The binder covered a surface of the YbhB/YbcL family Raf kinase inhibitor-like protein from Streptomyces that was made mostly of loops, rich in glycine and proline, with some charged and aromatic side chains among them. The structures and binding outcomes described here were all computed, and none was measured.

The target sequence: MTAIELTSGMFADHEEIPRRHTGEGEDVSPSLTWSRVPDGTSELVLLCEDPDAPGGSFLHWLVTGIDPRSSGVAEGERPPGGQEWPNGFGRVGWGGPMPPPGHGTHRYFFRLWAVSESLPLHGKPTVDAVHRAVKGRELASGLLVGTYQR

The starting design, a 68-residue minibinder: MPSYPPLDSEEYAELMSDFLFEFLKDLPPERRERILRMYLAYYGRKYGRLIRRAIRRFRRRLRRYRRR

Predicted complex (target, then binder):
């Protein structure tokens, strides 16, 4: 029992993210549901990243301090107790898929970590900084992959 | 099998410019500029010259579209 279950009510794993959750639509964050958070978890950390972006892995959503007893978030809402951070677009919170033409289908990795202590993040964290901060603190993790193509 | 022009090529900048024109030409200016900033961020420093060139071409075309 070392894996968090992470799902969305808006799309199935490895399936297309609806347009309403993208920069082409309303750009509303998707709903997520999670379970199997281990005892001893200090907080949950949510990251949505696009490793297929032309400039390297792109940060779409970063939330830290999520209540470890929570079980999900409704679309358009901030995860319970969480602090949202600047995304790759320079806004705080969710910034949806916006892949350029001619790049095909992009994958959007929603990662949820249960961590043993708060992450030492500051300013505008990069995807790499988040992964580095999680190392040595991770108790469990879950992954949901959505896709989108313009 | 379709292929894309290289991302640092004049051909891709033209493709991107045409895309931006069709996508943005009838949007309000504030929304247009927000979307352009999102694309600037999405391409990063690595492809910044490409996207800026495409945006400049788009803006020139947009001015002609609206002027006469």

Each design added a mutation to the incumbent, the best binder so far. The starting design had no reliable position on the target, so its contacts could not be assigned.

The first design put serine in place of Tyr4, in the binder's N-terminal loop. According to the prediction, it bound about as well as the incumbent. Ser4 lay against the target's Gly102 and hydrogen-bonded to its backbone, but this brought no clear advantage and the mutation was dropped.

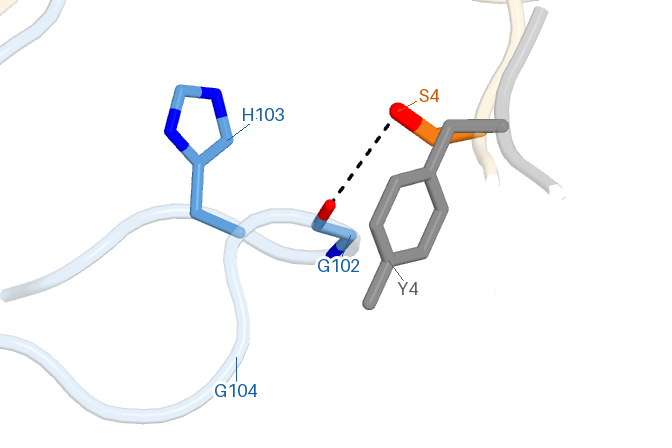
Serine in place of Tyr4 near the target's Gly102, His103 and Gly104, with the old side chain gray, the new one orange and target residues blue. These views use one predicted model apiece and draw its polar contacts as dashes; the description keeps to bonds found in a majority of the models.

Next came lysine in place of Arg31, in the binder's second helix. Its predicted effect on binding: essentially none. Lys31 kept the positive charge but formed no lasting contact with the target, and arginine stayed.

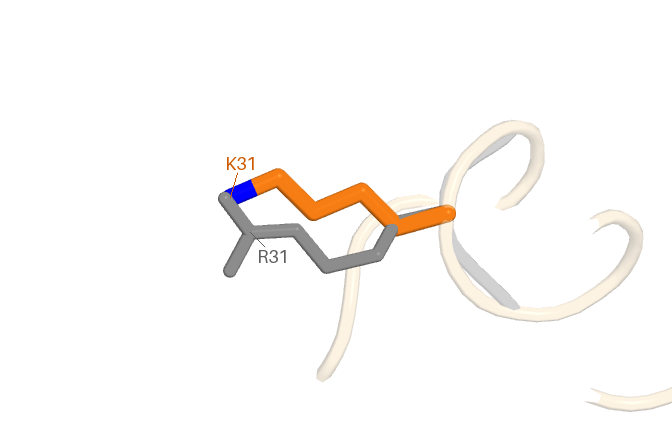
Lysine in place of Arg31, with the old binder overlaid on the new pose and no target residue near enough to draw.

Isoleucine in place of Leu7 changed the branching of a side chain in the N-terminal loop. With it included, the binder was expected to track the incumbent closely. Ile7 rested on the target's His103, but the exchange of similar hydrophobic residues offered no evident gain and was not kept.

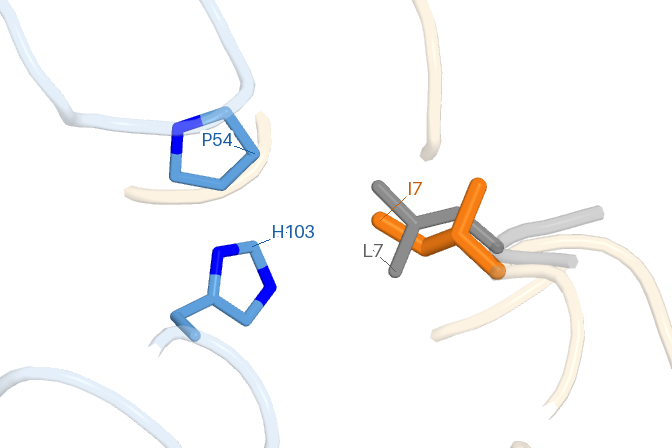
Isoleucine in place of Leu7, with the target's Pro54 and His103.

Arginine in place of Tyr42 swapped an aromatic ring in the second helix for a flexible, charged chain. The prediction had this variant binding worse than the incumbent. It too lacked a dependable pose, so contacts could not explain the loss, though the ring may have mattered. Tyr42 stayed.

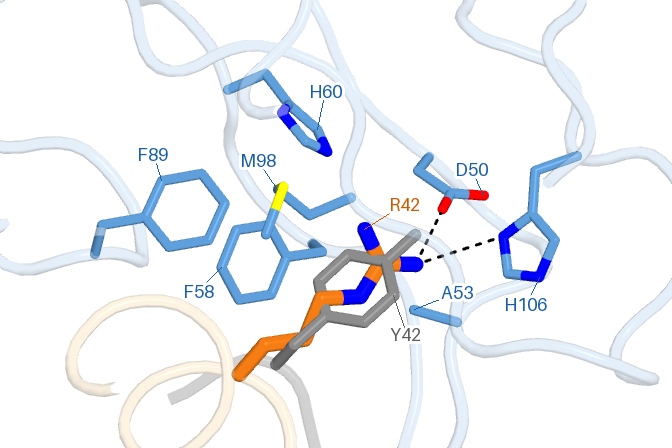
Arginine in place of Tyr42, with target residues including Asp50, Phe58, Phe89, Met98 and His106.

In the binder's first helix, isoleucine was tried in place of Leu15. The computed effect on binding was negligible. The binder's placement remained uncertain, leaving little to interpret, and leucine was retained.

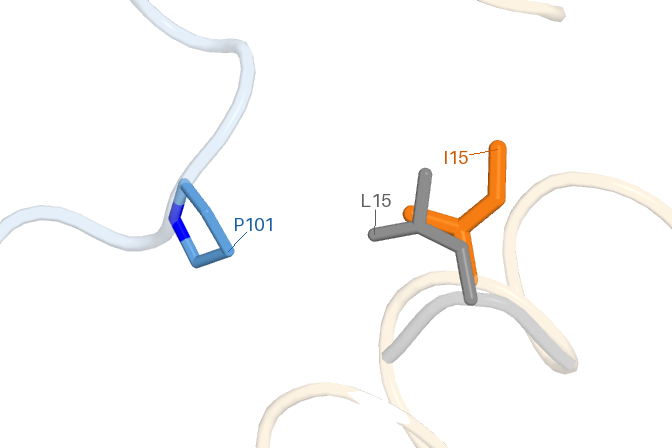
Isoleucine in place of Leu15, with the target's Pro101.

Glutamate in place of Tyr12 put a negative charge where the first helix had carried a ring. As long as it was present, the binder was predicted to underperform the incumbent. No trustworthy pose emerged to show why, and the mutation was discarded.

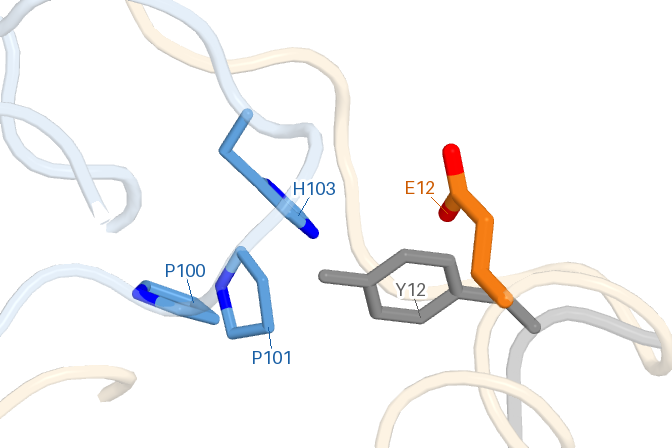
Glutamate in place of Tyr12, with the target's Pro100, Pro101 and His103.

Valine in place of Phe23 shrank a hydrophobic side chain late in the first helix. According to the prediction, the variant bound much as the incumbent did. It still had no settled position on the target and was set aside.

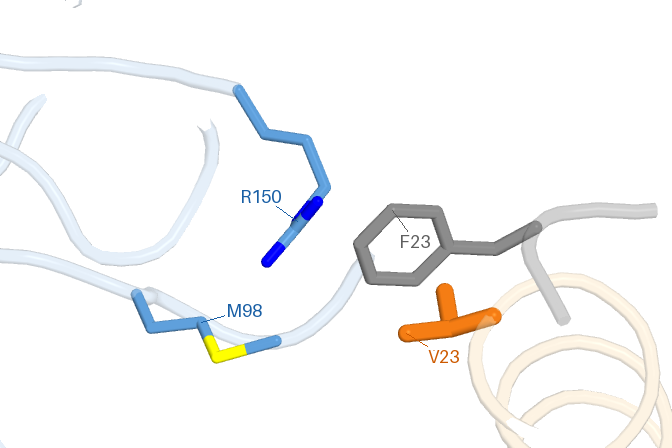
Valine in place of Phe23, with the target's Met98 and Arg150.

The same site then received leucine in place of Phe23. The predicted effect on binding: favorable. Leu23 packed against the target's Glu24, in a pose that could now be interpreted. Since valine had not helped, merely removing the ring seemed insufficient; leucine perhaps combined enough reach with a better-fitting shape. This design became the incumbent.

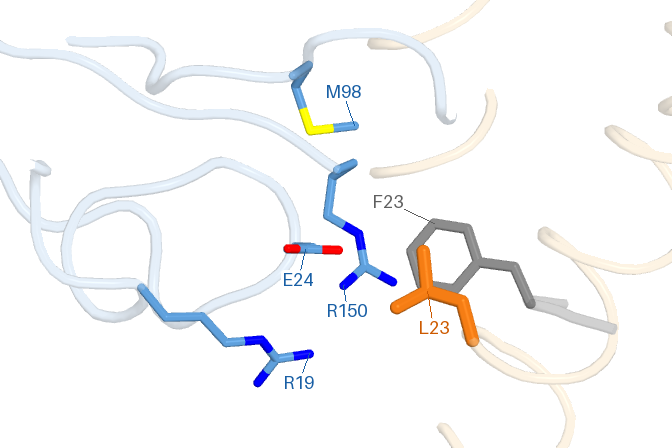
Leucine in place of Phe23, with the target's Arg19, Glu24, Met98 and Arg150.

The next design put leucine in place of Tyr43, a second-helix residue that lay against the target's Pro100. With this mutation, the binder was expected to outbind the incumbent by a wide margin. Leu43 still touched Pro100, and the changes appeared farther along the helix. The binder's Arg34 gained a hydrogen bond to the backbone of Gly25 and was no longer close to the like-charged Arg91, while its Ile35 and Met38 settled against the target's Glu24 and Asp27, respectively. The smaller side chain probably let the whole helix seat better. Leu43 joined Leu23 in the incumbent.

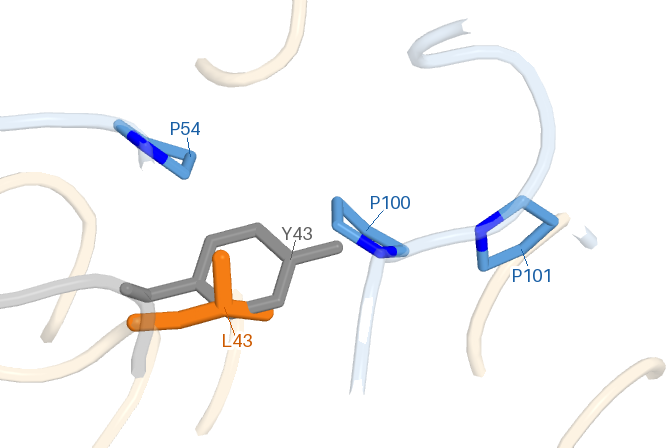
Leucine in place of Tyr43, with the target's Pro54, Pro100 and Pro101.

Arginine in place of Leu43 then altered that same contact with Pro100. The prediction had the variant binding far worse than the incumbent, and it lost its well-defined pose. A proline ring offers a nonpolar surface and nothing to balance a charge, which likely made it a poor neighbor for arginine. Leucine stayed.

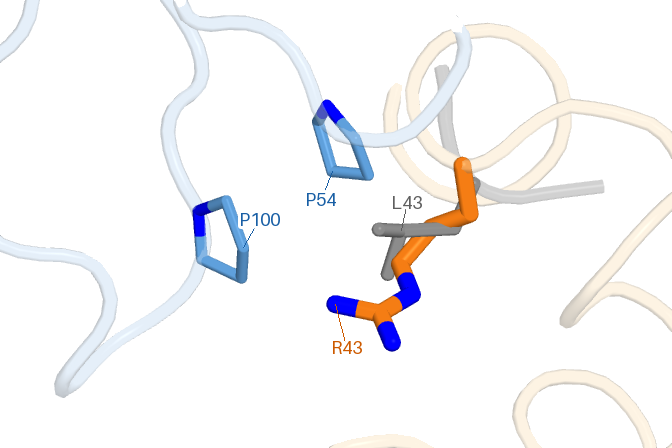
Arginine in place of Leu43, with the target's Pro54 and Pro100.

Glutamine was tried in place of Met16, which reached from the first helix to the target's Pro101. The computed effect on binding: strongly unfavorable. The binder could no longer be placed with confidence. Glutamine is about as long as methionine, so its polar amide was the likelier problem against the proline. It was rejected.

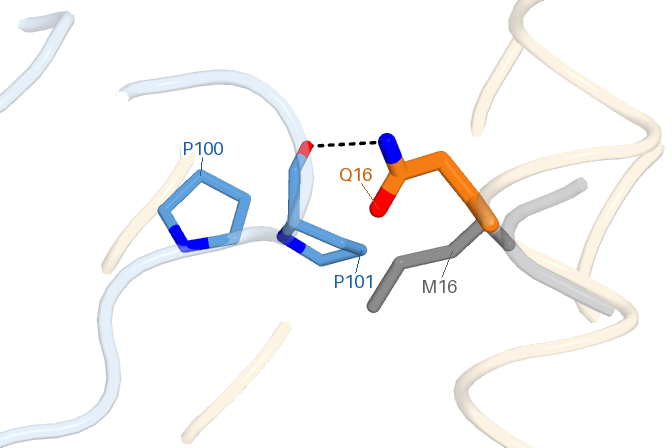
Glutamine in place of Met16, with the target's Pro100 and Pro101.

Another design put asparagine in place of Arg34, which formed a salt bridge with the target's Asp27 and hydrogen bonds to the backbone of Gly23 and Gly25. As long as asparagine was included, the binder was predicted to fall short of the incumbent. Asn34 only grazed the target's Arg91. The binder's Ile35 also left Glu24, and its Met38 left Asp27 and Gly95. Short and neutral, asparagine apparently could not hold the helix against this acidic loop, so Arg34 was kept.

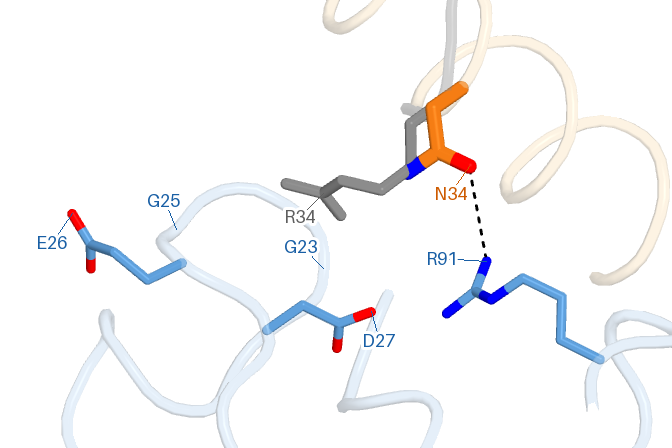
Asparagine in place of Arg34, with the target's Gly23, Gly25, Glu26, Asp27 and Arg91.

Tyrosine in place of Met16 revisited the contact with Pro101. According to the prediction, this variant bound much worse than the incumbent. Tyr16 still lay on the proline, but the binder's Leu15 lost Pro101, Ile35 lost Glu24 and Met38 lost Asp27, while Arg34 again approached the target's positive Arg91. The ring with its polar hydroxyl seemed to shift the binder as a whole, showing that a mutation could preserve its own contact and still disturb others. Methionine remained.

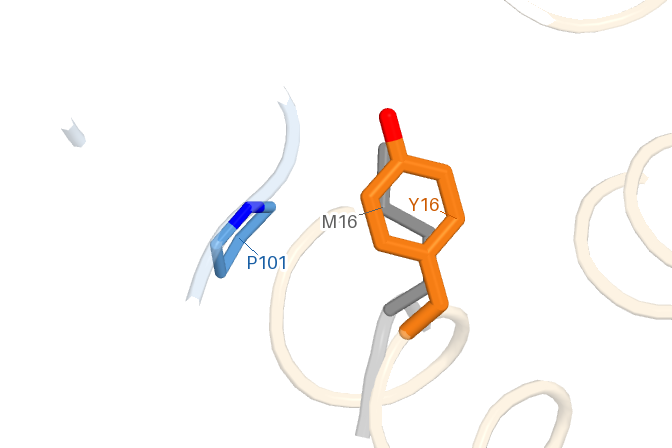
Tyrosine in place of Met16, with the target's Pro101.

Serine in place of Ala41 added a hydroxyl where the second helix touched the target's Phe89. The predicted effect on binding: none to speak of. Ser41 made the same contact, suggesting that either small side chain fitted there, and the incumbent was unchanged.

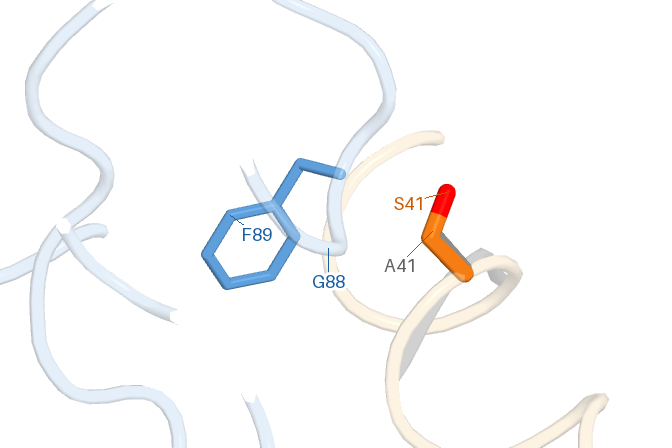
Serine in place of Ala41, with the target's Gly88 and Phe89.

Methionine was then put in place of Leu7, which rested on the target's His103. With it, the binder was expected to stay level with the incumbent. Met7 reached Pro100 as well as His103, the binder's Arg45 hydrogen-bonded to the backbone of the target's Pro54, and its Lys46 packed on that proline. The added contacts brought no clear benefit, for no visible reason, and leucine stayed.

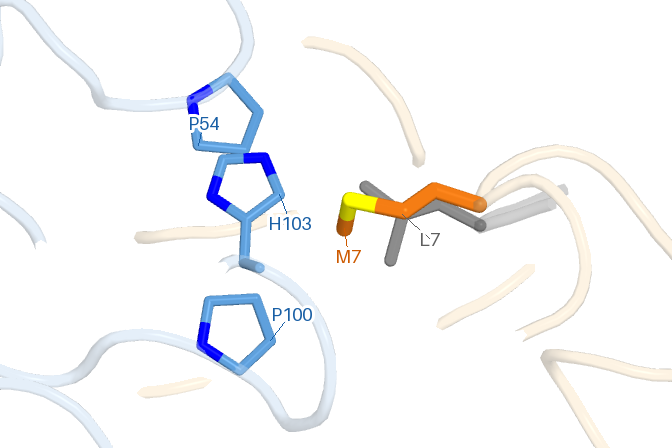
Methionine in place of Leu7, with the target's Pro54, Pro100 and His103.

Isoleucine was tried in place of Tyr12, which in the incumbent hydrogen-bonded to the backbone of the target's Pro101. The prediction had it binding far worse than the incumbent, with no reliable pose. Isoleucine has no hydroxyl to donate to a backbone carbonyl, and neither had the earlier glutamate, so both losses may have reflected a need for tyrosine's donor and reach. Tyr12 was retained.

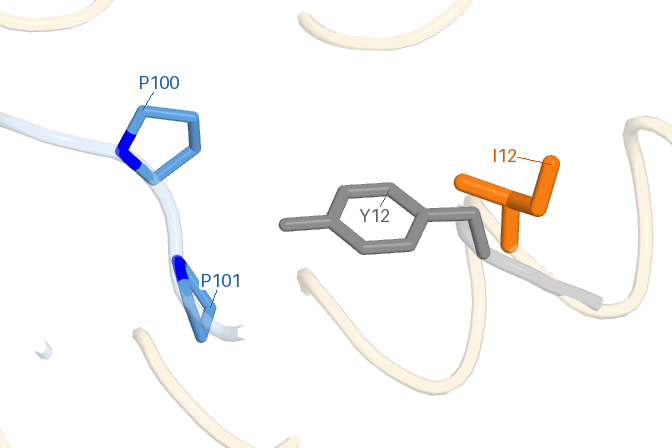
Isoleucine in place of Tyr12, overlaid on the earlier design's pose, with the target's Pro100 and Pro101.

Methionine in place of Tyr39 replaced a second-helix ring that packed against the target's Met98. The computed effect on binding: highly unfavorable. The pose became uncertain, so the cause could only be inferred, but a flexible chain may have been a poor substitute for a broad, rigid ring. Tyrosine stayed.

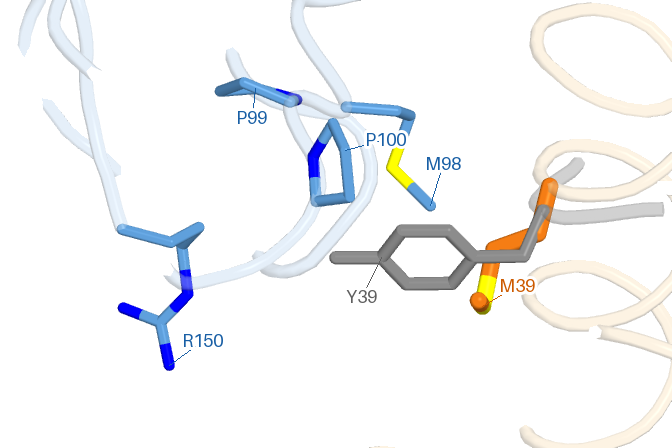
Methionine in place of Tyr39, overlaid on the earlier design's pose, with the target's Met98, Pro99, Pro100 and Arg150.

Tyrosine in place of Phe19 added a hydroxyl to a first-helix ring that lay against the target's Pro101 and Arg150. As long as it was included, the binder was predicted to outbind the incumbent. Tyr19 kept both contacts, packed on Glu24, and hydrogen-bonded to Glu24 and Arg150. The binder's Tyr39 also gained packing and a hydrogen bond with Glu24, and its Lys46 met Pro54, although Leu15 left Pro101. A hydroxyl can both donate and accept hydrogen bonds, which probably suited a spot flanked by an acid and a base. This design became the incumbent.

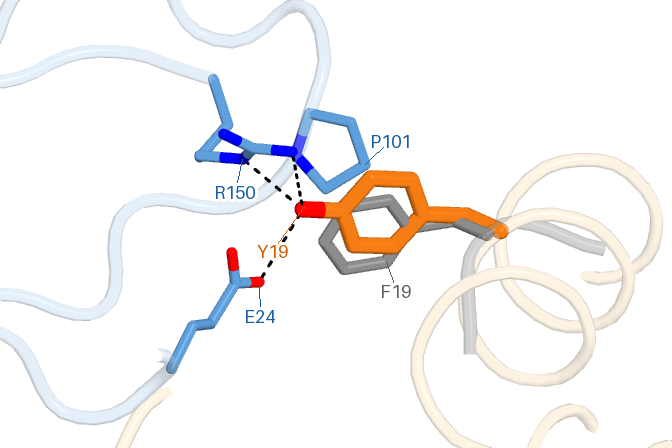
Tyrosine in place of Phe19, with the target's Glu24, Pro101 and Arg150.

On that background, phenylalanine was put in place of Met16, which still touched Pro101. According to the prediction, the variant bound about as well as the incumbent. Phe16 kept the proline contact, while the binder's Arg31 lost its salt bridge with Glu26 and its Tyr42 lost contact with Pro99. A ring was thus tolerated, hinting that polarity more than bulk had hurt glutamine and tyrosine here, though those were tested before Tyr19 was present. Methionine was kept.

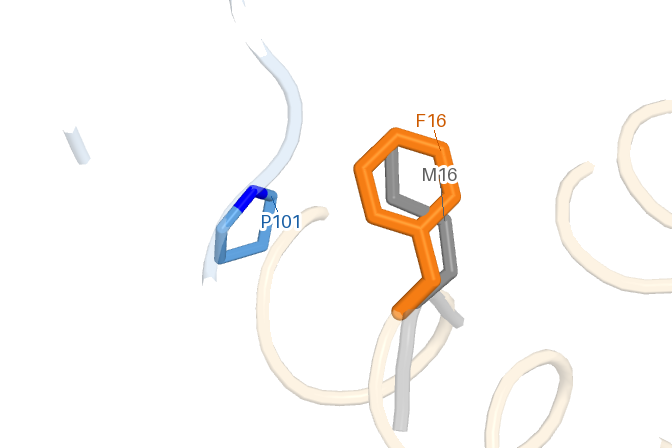
Phenylalanine in place of Met16, with the target's Pro101.

The best design overall carried Tyr19, Leu23 and Leu43. It had a confidently modelled interface and was predicted to bind far better than the starting design.

Its sequence: MPSYPPLDSEEYAELMSDYLFELLKDLPPERRERILRMYLAYLGRKYGRLIRRAIRRFRRRLRRYRRR

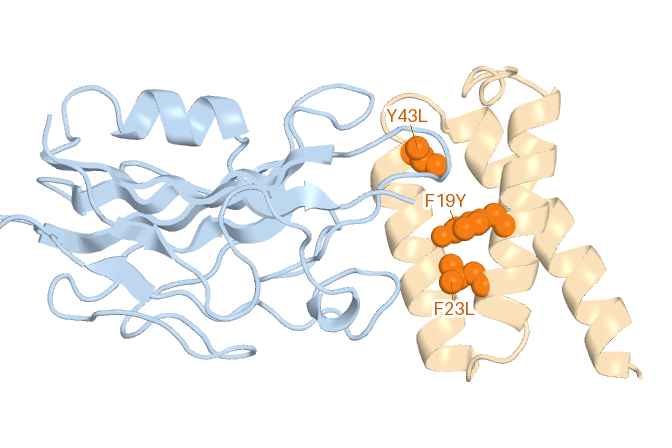
The final complex, with the target pale blue, the binder pale orange and the side chains that differ from the start shown as orange spheres.

For the target's stretch from Met98 to Pro101, the predictions favored mostly nonpolar cover: leucine at binder position 43, methionine or phenylalanine at 16, and tyrosine at 39, with Tyr12 supplying a hydrogen bond to the backbone. For the acidic loop from Gly23 to Asp27, they favored a long, positive arginine at 34, leucine at 23 against Glu24, and tyrosine at 19 linking Glu24 to Arg150. Tyrosine was also preferred at 42, where in the final model it lay among the target's Phe58, Phe89, Met98 and nearby prolines and hydrogen-bonded to Asp50 and His106. The binder's Met38 packed broadly between the acidic loop and Phe89 but was never varied.

The substitutions tried at binder positions 4, 7, 15, 31 and 41 made little predicted difference. The predictions argued against charged or polar-tipped side chains at 16 and 43, against replacing the tyrosines at 12, 39 and 42, and against a short, neutral residue at 34. Added polarity was favored where the target offered partners for it, as at position 19.